# A nanobody against a MarR family protein

The target is a MarR family protein from Planctomycetes bacterium Poly30, possibly a single domain of it.

Target sequence: MALKPQDLVVCLQLALPDYPEEWTYPELAGRLKLSISESNAATHRASAARLLTSGSGRSEKPRPVRASLLRFLEGGVPFAFYAHPGEMVRGVPTAHWAPPLSEQLVAMPQSLLVWPSAKGKARGQSLRPLYKTVPEAAAESESLYAALALVDALRVGRQRERKLAMSELSKLLESK

Starting nanobody, numbered sequentially: EVQLVESGGGLVQAGGSLRLSCVASGIDVEDSYLAWYRQPPGNERDWVATIVLKHTYYADSVKGRFTVSRDNAKNTLYLQMNSLEPEDTATYYCWDQLNKIWGQGTLVTVSS

Computed backbone of the complex, before any changes:
Amino acid sequence: MALKPQDLVVCLQLALPDYPEEWTYPELAGRLKLSISESNAATHRASAARLLTSGSGRSEKPRPVRASLLRFLEGGVPFAFYAHPGEMVRGVPTAHWAPPLSEQLVAMPQSLLVWPSAKGKARGQSLRPLYKTVPEAAAESESLYAALALVDALRVGRQRERKLAMSELSKLLESK
Amino acid sequence: EVQLVESGGGLVQAGGSLRLSCVASGIDVEDSYLAWYRQPPGNERDWVATIVLKHTYYADSVKGRFTVSRDNAKNTLYLQMNSLEPEDTATYYCWDQLNKIWGQGTLVTVSS
């Protein structure tokens, strides 16, 4: 069984400090705009990949392994989940054109990157989202939108953008 | 053509409050990716707050004191600034990321 892009997003959501430690699969699925069954399967694949703990007992949910997640983000994501800009479309800004990197990189070259979305108002080069419903999930959570955009900066960015994205991801994923 | 016009700046005592306005034309603030920046005297422009989708983001230096919001009926972006400190003295600019447009700025001076 191989890690899928949505499995990373499950790990990110569970690692964000504003997400409750007590959660249910229906709640997680609603947050991520995934089916309940896919959210459950994604959690199990992530545990098998050691990005989440294995829950002990029936009532204990897996928890993110922060060190492993940061190592995978830095060393794995740029290769396993790489992406290339596509055609000009309408969508929602991502990568270094979304917070938090967009606030740091105001004087960037052109080439806005977007997730294709009929509800998006920006025009830019398309970037394939980690899974189909990423734009909808990002619209519901500011911390998740930031994390997803930072992951896209790892997927498409050069060395400078990747280093900035890792610095910001490390801050976002700090335990409290 | 997209235009952003800031207003509401002025002189205020430390601990006071001001509300800045950014009136937009040529875009709808409801659908826009807008931010507030500030330029302290003799310094570079610093990010203050961003509103994107229905999310708001703040620089650490202003969290808890400043609030960004929209009034879609007036096509206006607001920055409510409370508990002002002398270090908040700057020219405040509205920024439209999608169209790469700055407003002209509005000066805020916070006296000791």
């Amino acid at each position: 069984m191989a890690l899928k892009p949505q499995d990373l997003v499950v790990c990110l959501q569970l690692a964000l400090p504003d997400y409750p430690e007590e959660w249910t699969y229906p709640e997680l699925a609603g947050r991520l705009k995934l089916s309940i069954s896919e959210s459950n399967a994604a959690t199990h694949r992530a545990s098998a990949a050691r990005l989440l703990t294995s829950g002990s007992g029936r009532s204990e949910k897996p928890r993110p392994v922060r060190a492993s997640l940061l190592r995978f983000l830095e060393g794995g994501v740029p290769f396993a989940f790489y992406a290339h800009p596509g055609e000009m479309v309408r969508g929602v800004p991502t990568a270094h054109w979304a917070p938090p990197l967009s606030e740091q990189l105001v004087a960037m070259p052109q080439s806005l990157l977007v997730w294709p979305s009929a509800k998006g108002k920006a025009r830019g080069q398309s970037l394939r989202p980690l899974y189909k419903t990423v734009p909808e999930a990002a619209a519901e959570s500011e911390s998740l939108y930031a994390a997803l955009a930072l992951v896209d900066a790892l997927r498409v960015g050069r060395q400078r953008e990747r280093k900035l994205a890792m610095s910001e991801l490390s801050k976002l994923l700090e335990s409290k | 053509e997209v235009q952003l016009v800031e207003s509401g700046g002025g002189l205020v005592q430390a601990g006071g409050s001001l509300r800045l306005s950014c009136v937009a034309s040529g875009i709808d603030v409801e659908d826009s990716y807008l931010a507030w920046y500030r330029q302290p005297p003799g310094n570079e422009r610093d990010w203050v707050a961003t509103i994107v989708l229905k999310h708001t983001y703040y620089a650490d230096s202003v969290k808890g004191r400043f609030t960004v919001s929209r009034d879609n009926a007036k096509n206006t972006l607001y920055l409510q600034m409370n508990s002002l400190e002398p270090e908040d003295t700057a020219t405040y600019y509205c920024w439209d990321q999608l169209n790469k447009i700055w407003g002209q700025g509005t000066l805020v001076t916070v006296s000791s």

All structures and effects here come from computational prediction, and none is measured.

## CDR2 position 55 and the neighboring loops

p.His55Ser makes a much poorer predicted binder. The binder's His55, in CDR2, hydrogen bonds to the backbone of target Ala138 and Ala139 and lies against Ala139 through Glu142 and Tyr145. Serine is probably too small to cover this largely helical patch, and the variant has no reliably modelled binding position.

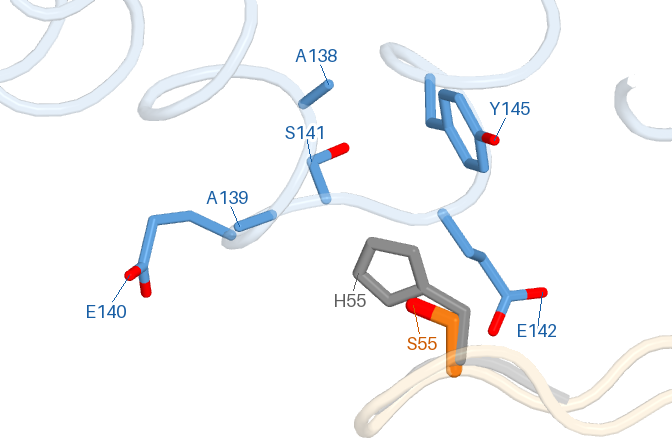
p.His55Ser overlaid on the earlier pose near target Ala138 to Glu142 and Tyr145, with the old side chain gray, the new one orange and target residues blue. The close-ups each come from a single predicted structure, whose polar contacts are dashed; a bond that most other predictions lack is treated as absent in the text.

p.Ser32Ala + p.Gln97Phe is predicted to improve binding and becomes the current lead. In CDR3, Gln97 touches target Trp97 and hydrogen bonds to its backbone, whereas Phe97 rests against the helical target residues Ser102 and Glu103. The binder's Tyr33 gains hydrogen bonds to the target's Trp97 backbone and Ser102. Position 32, in CDR1, makes no steady contact either way, but an indirect contribution cannot be excluded.

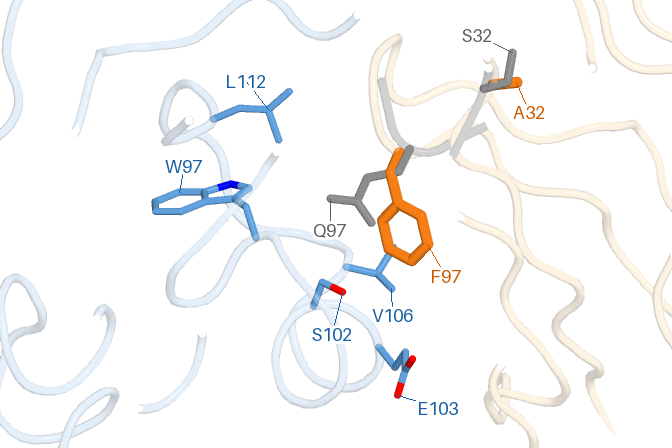
p.Ser32Ala + p.Gln97Phe, with target Trp97, Ser102 and Glu103.

p.His55Arg is predicted to be strongly deleterious, and the model cannot place the binder with confidence. A positive charge might seem suited to target Glu140 and Glu142, but long, flexible arginine probably cannot reproduce the fit and backbone hydrogen bonds of histidine's compact ring.

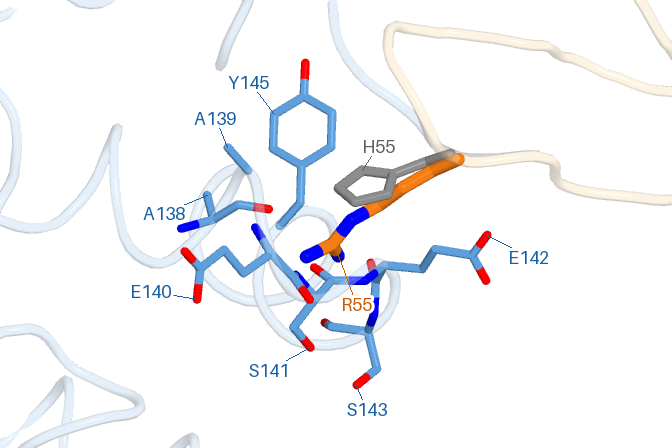
p.His55Arg overlaid on the earlier pose, near target Glu140, Glu142 and Tyr145.

## Along CDR2 and into CDR3

With p.Thr50Lys + p.Lys100Leu, predicted binding is greatly reduced and no dependable complex emerges. In the current lead, Thr50 of CDR2 hydrogen bonds to target Glu103, and Lys100 of CDR3 to the backbone of target Met108. Lysine may be too long for position 50, and leucine's side chain cannot donate a hydrogen bond. Either substitution could be responsible.

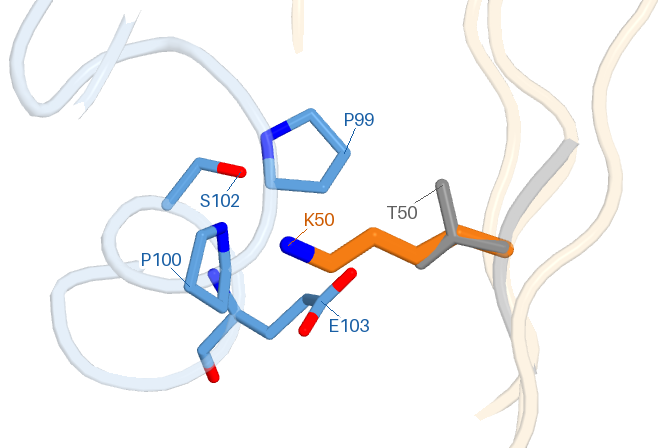
p.Thr50Lys overlaid on the earlier pose, beside target Pro99 and Glu103.

p.His55Tyr is predicted to impair binding severely, leaving the binding position uncertain. Tyrosine keeps an aromatic ring, but it is larger and carries its polar group farther out. Aromatic character alone therefore seems insufficient to replace histidine against target Ala138 and Ala139.

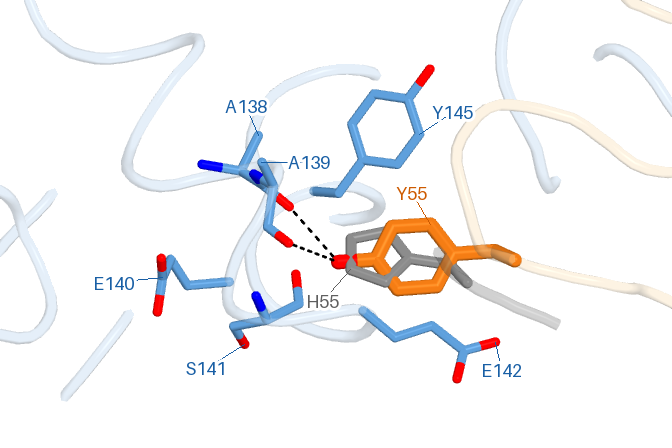
p.His55Tyr, with target Ala138 to Glu142 and Tyr145.

p.His55Glu + p.Leu98Tyr is a far poorer predicted binder, with no trustworthy model of the complex. Glutamate would put a negative charge near target Glu140 and Glu142, and tyrosine adds bulk where Leu98 of CDR3 meets target Ala122. Losing His55 could suffice, so this says little about Tyr98.

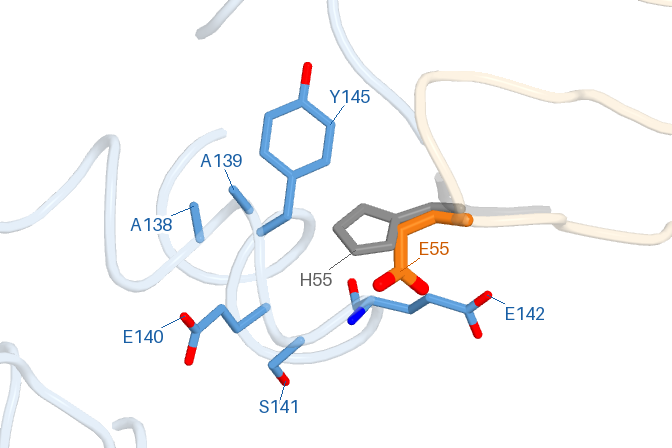
p.His55Glu overlaid on the earlier pose, near target Glu140 and Glu142.

Predicted binding is sharply reduced by p.Leu53Ala + p.Lys54Arg, and the variant finds no convincing position on the target. In CDR2 of the current lead, Leu53 contacts target Val92 and Tyr145, and Lys54 contacts Glu140. Arginine preserves the charge while alanine removes most of a hydrophobic side chain, which makes position 53 the likelier, though untested, cause.

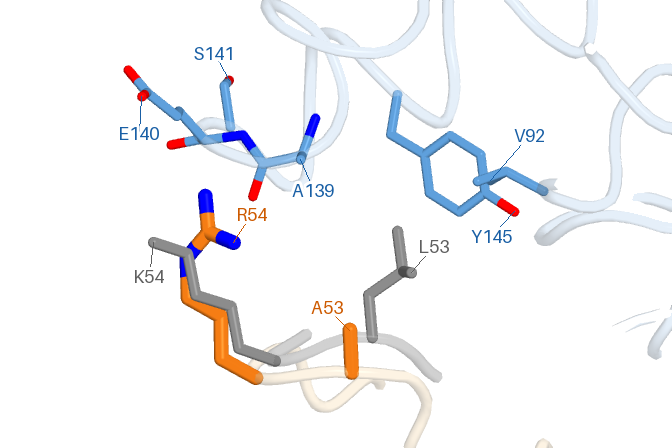
p.Leu53Ala + p.Lys54Arg overlaid on the earlier pose, with target Val92, Glu140 and Tyr145.

p.His55Gln + p.Tyr57Val is predicted to be highly deleterious, and its placement is unresolved. Glutamine can hydrogen bond but lacks histidine's ring. Valine removes a second CDR2 ring, that of Tyr57, which lies against target Pro99 and Glu142 and hydrogen bonds to the Glu142 backbone. Both losses may matter.

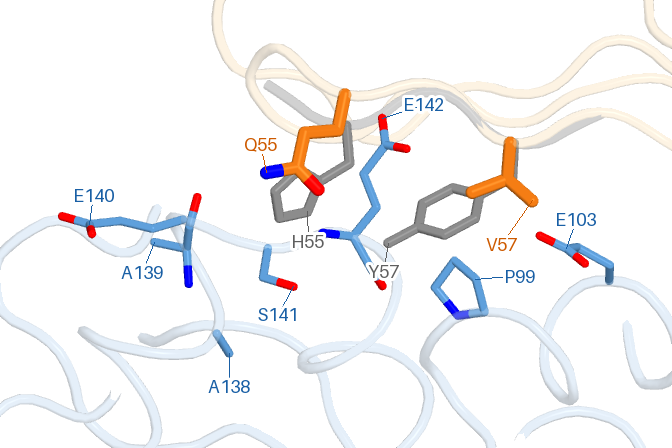
p.His55Gln + p.Tyr57Val overlaid on the earlier pose, with target Pro99, Ala139 and Glu142.

p.Tyr57Phe + p.Leu98Ile is a much better predicted binder and takes over as the current lead. Phe57 keeps the contacts with target Pro99 and Glu142 but gives up the backbone hydrogen bond, so the hydroxyl appears dispensable. Ile98 touches target Ala122, as leucine does. These contacts do not explain so large a gain, and neither substitution can be credited alone.

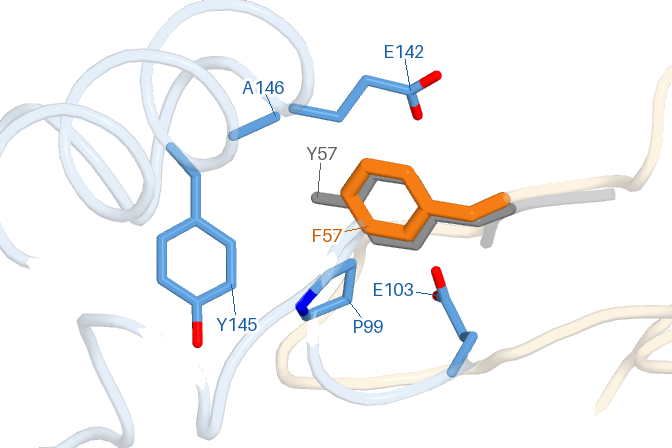
p.Tyr57Phe, with target Pro99, Glu142 and Tyr145.

## CDR1 and the polar residues of CDR2

p.Asp28Ile leaves predicted binding essentially unchanged and is not kept. Neither side chain makes steady contact with the target from this CDR1 position, which probably explains why a charged residue can give way to a hydrophobic one.

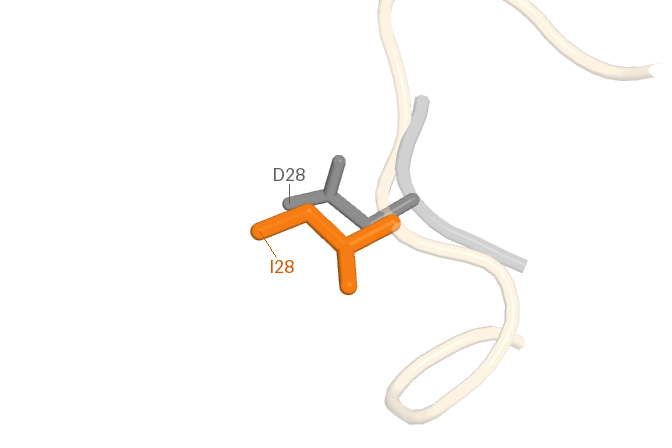
p.Asp28Ile, with no target residue close enough to draw.

p.Thr50Asn is predicted to be neutral, so Thr50 stays. The hydrogen bond to target Glu103 disappears, and asparagine only grazes Pro99. The binder's Tyr33 loses its contact with target Pro99 and its hydrogen bond to Ser102, and framework Tyr37 loses its bond to the Glu103 backbone. New contacts, from Tyr33 to target Leu112 and from Leu53 to target Lys119, may compensate.

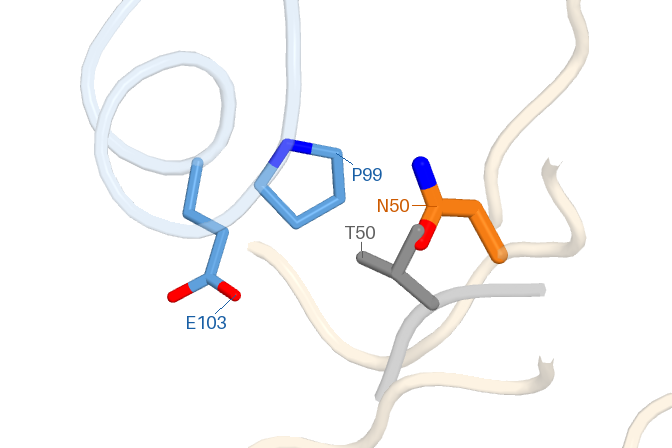
p.Thr50Asn, with target Pro99 and Glu103.

p.Asp31Tyr + p.Lys54Phe is predicted to impair binding markedly. Tyr31 in CDR1 still touches target Lys121, but without aspartate's complementary charge. Phe54 has no steady contact, whereas Lys54 forms a salt bridge with target Glu140 in the current lead. Aromatic rings may suit these charged surroundings poorly, although the two effects cannot be separated.

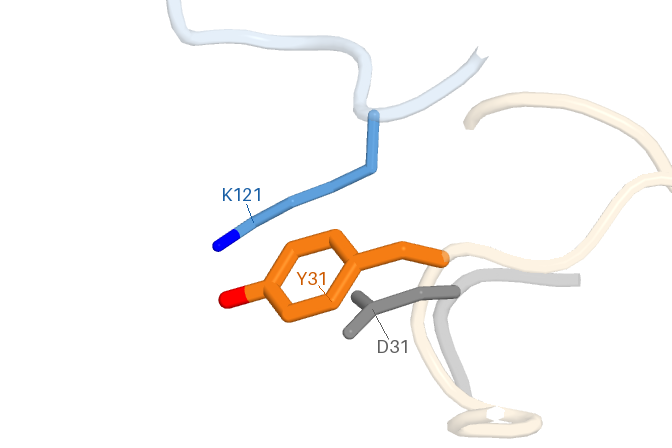
p.Asp31Tyr, beside target Lys121.

## The target strand and its flanking contacts

p.Ile98Thr is predicted to be beneficial, and this variant becomes the current lead. The contact made by this CDR3 position moves from target Ala122 to its strand neighbor Arg123. Threonine is branched like isoleucine but smaller and polar, which may suit a site beside arginine. The binder's Val52 also gains contact with target Pro93, while Thr50 loses its hydrogen bond to target Glu103 and Lys100 its contact with target Trp97.

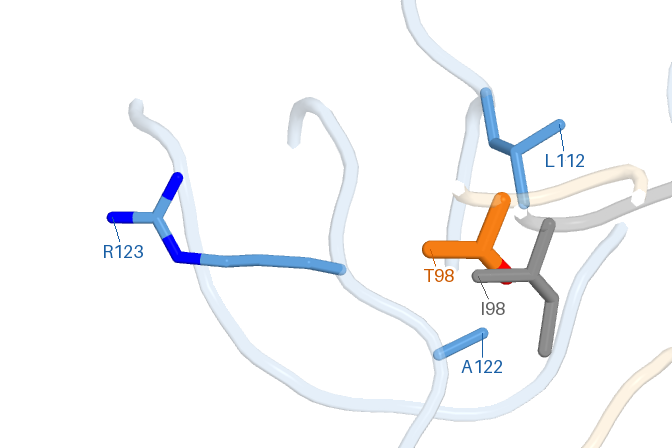
p.Ile98Thr, with target Leu112, Ala122 and Arg123.

Predicted binding is about the same with p.Asp31Glu + p.Lys54Arg, which is not carried forward. Both charges are conserved, and Glu31 touches target Lys121 as aspartate does. Lys54 now only brushes target Ala139, so its salt bridge is not a constant feature, and Arg54 just reaches Ala139 and Glu140. This tolerance of arginine adds to the suspicion that p.Leu53Ala caused the earlier loss.

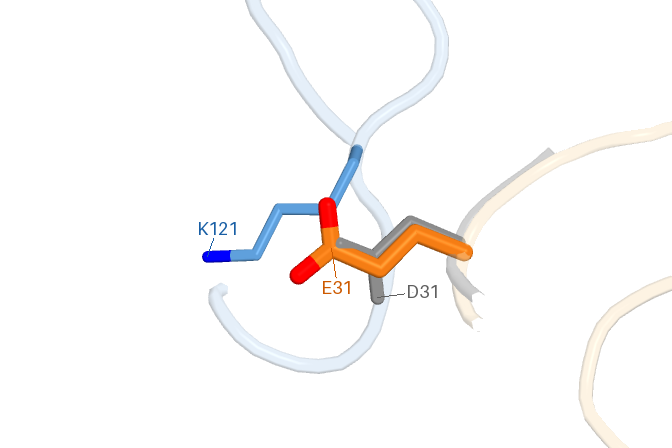
p.Asp31Glu, beside target Lys121.

p.His55Asp + p.Thr56Ser is a far poorer predicted binder that cannot be positioned reliably. In the current lead, Thr56 of CDR2 hydrogen bonds to target Glu142 through its own backbone, which serine could also do. The likelier cause is aspartate, which removes the His55 ring and brings a negative charge to an acidic patch.

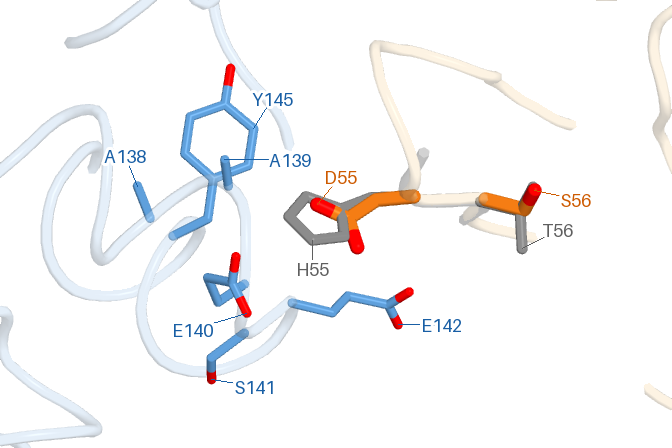
p.His55Asp + p.Thr56Ser overlaid on the earlier pose, with target Glu140, Glu142 and Tyr145.

p.Phe57His + p.Thr98Leu greatly reduces predicted binding and is set aside. His57 hydrogen bonds to target Glu103 and still touches Glu142, but lacks phenylalanine's contacts with Pro99 and Tyr145. Leu98 meets target Leu112 and Ala122 instead of Arg123. Elsewhere, the binder's Thr50 regains its bond to Glu103, Leu53 reaches Tyr145 and Phe97 reaches Glu103, while Val52 leaves Pro93 and Thr56 loses its bond to Glu142. The new hydrogen bonds apparently fail to offset the losses, though either substitution may contribute.

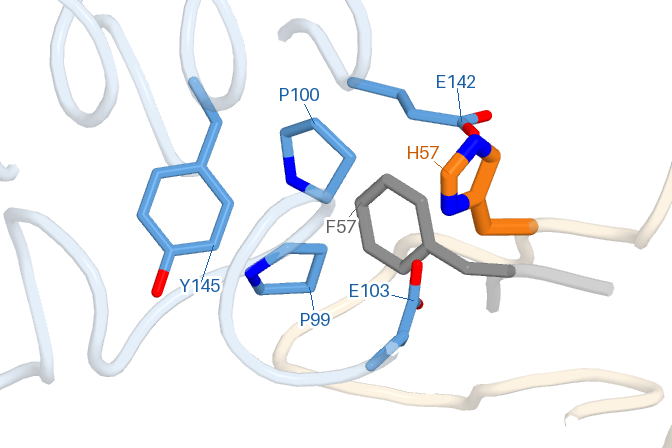
p.Phe57His, with target Pro99, Glu103, Glu142 and Tyr145.

## The interface as a whole

The best design carries p.Ser32Ala + p.Tyr57Phe + p.Gln97Phe + p.Leu98Thr relative to the start. It is a far better predicted binder, with a confidently modelled interface.

Final sequence: EVQLVESGGGLVQAGGSLRLSCVASGIDVEDAYLAWYRQPPGNERDWVATIVLKHTFYADSVKGRFTVSRDNAKNTLYLQMNSLEPEDTATYYCWDFTNKIWGQGTLVTVSS

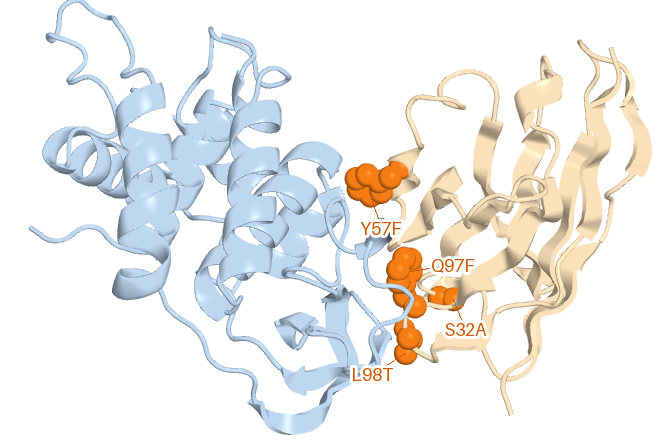
The final complex, with the target pale blue, the binder pale orange and side chains that differ from the start as orange spheres.

The predictions favor a close-fitting CDR2 against target Ala138 to Tyr145. The clearest requirement is the binder's His55, since serine, arginine and tyrosine are each strongly deleterious alone, as are glutamate, glutamine and aspartate in pairs. Around it, the favored arrangement is hydrophobic: Val52 and Phe57 meet target Pro99 and Tyr145, and Leu53 meets target Val92 and Ala139.

In CDR3, the predictions favor small, polar Thr98 beside target Arg123 and, on evidence from a paired substitution, aromatic Phe97 against target Ser102. The binder's Tyr33 hydrogen bonds to the target's Trp97 backbone and Ser102, while Tyr37, Trp47, Trp95 and Trp102 cover target Glu103 and Val106. These aromatic residues remain untested.

Binder position 28 tolerates isoleucine, position 50 tolerates asparagine, and positions 31 and 54 accept like-charged replacements. Above all, the predictions argue against replacing His55. On weaker evidence from pairs, they also disfavor shrinking Leu53, putting valine or histidine at 57, combining lysine at 50 with leucine at 100, and exchanging the charges at 31 and 54 for aromatic rings.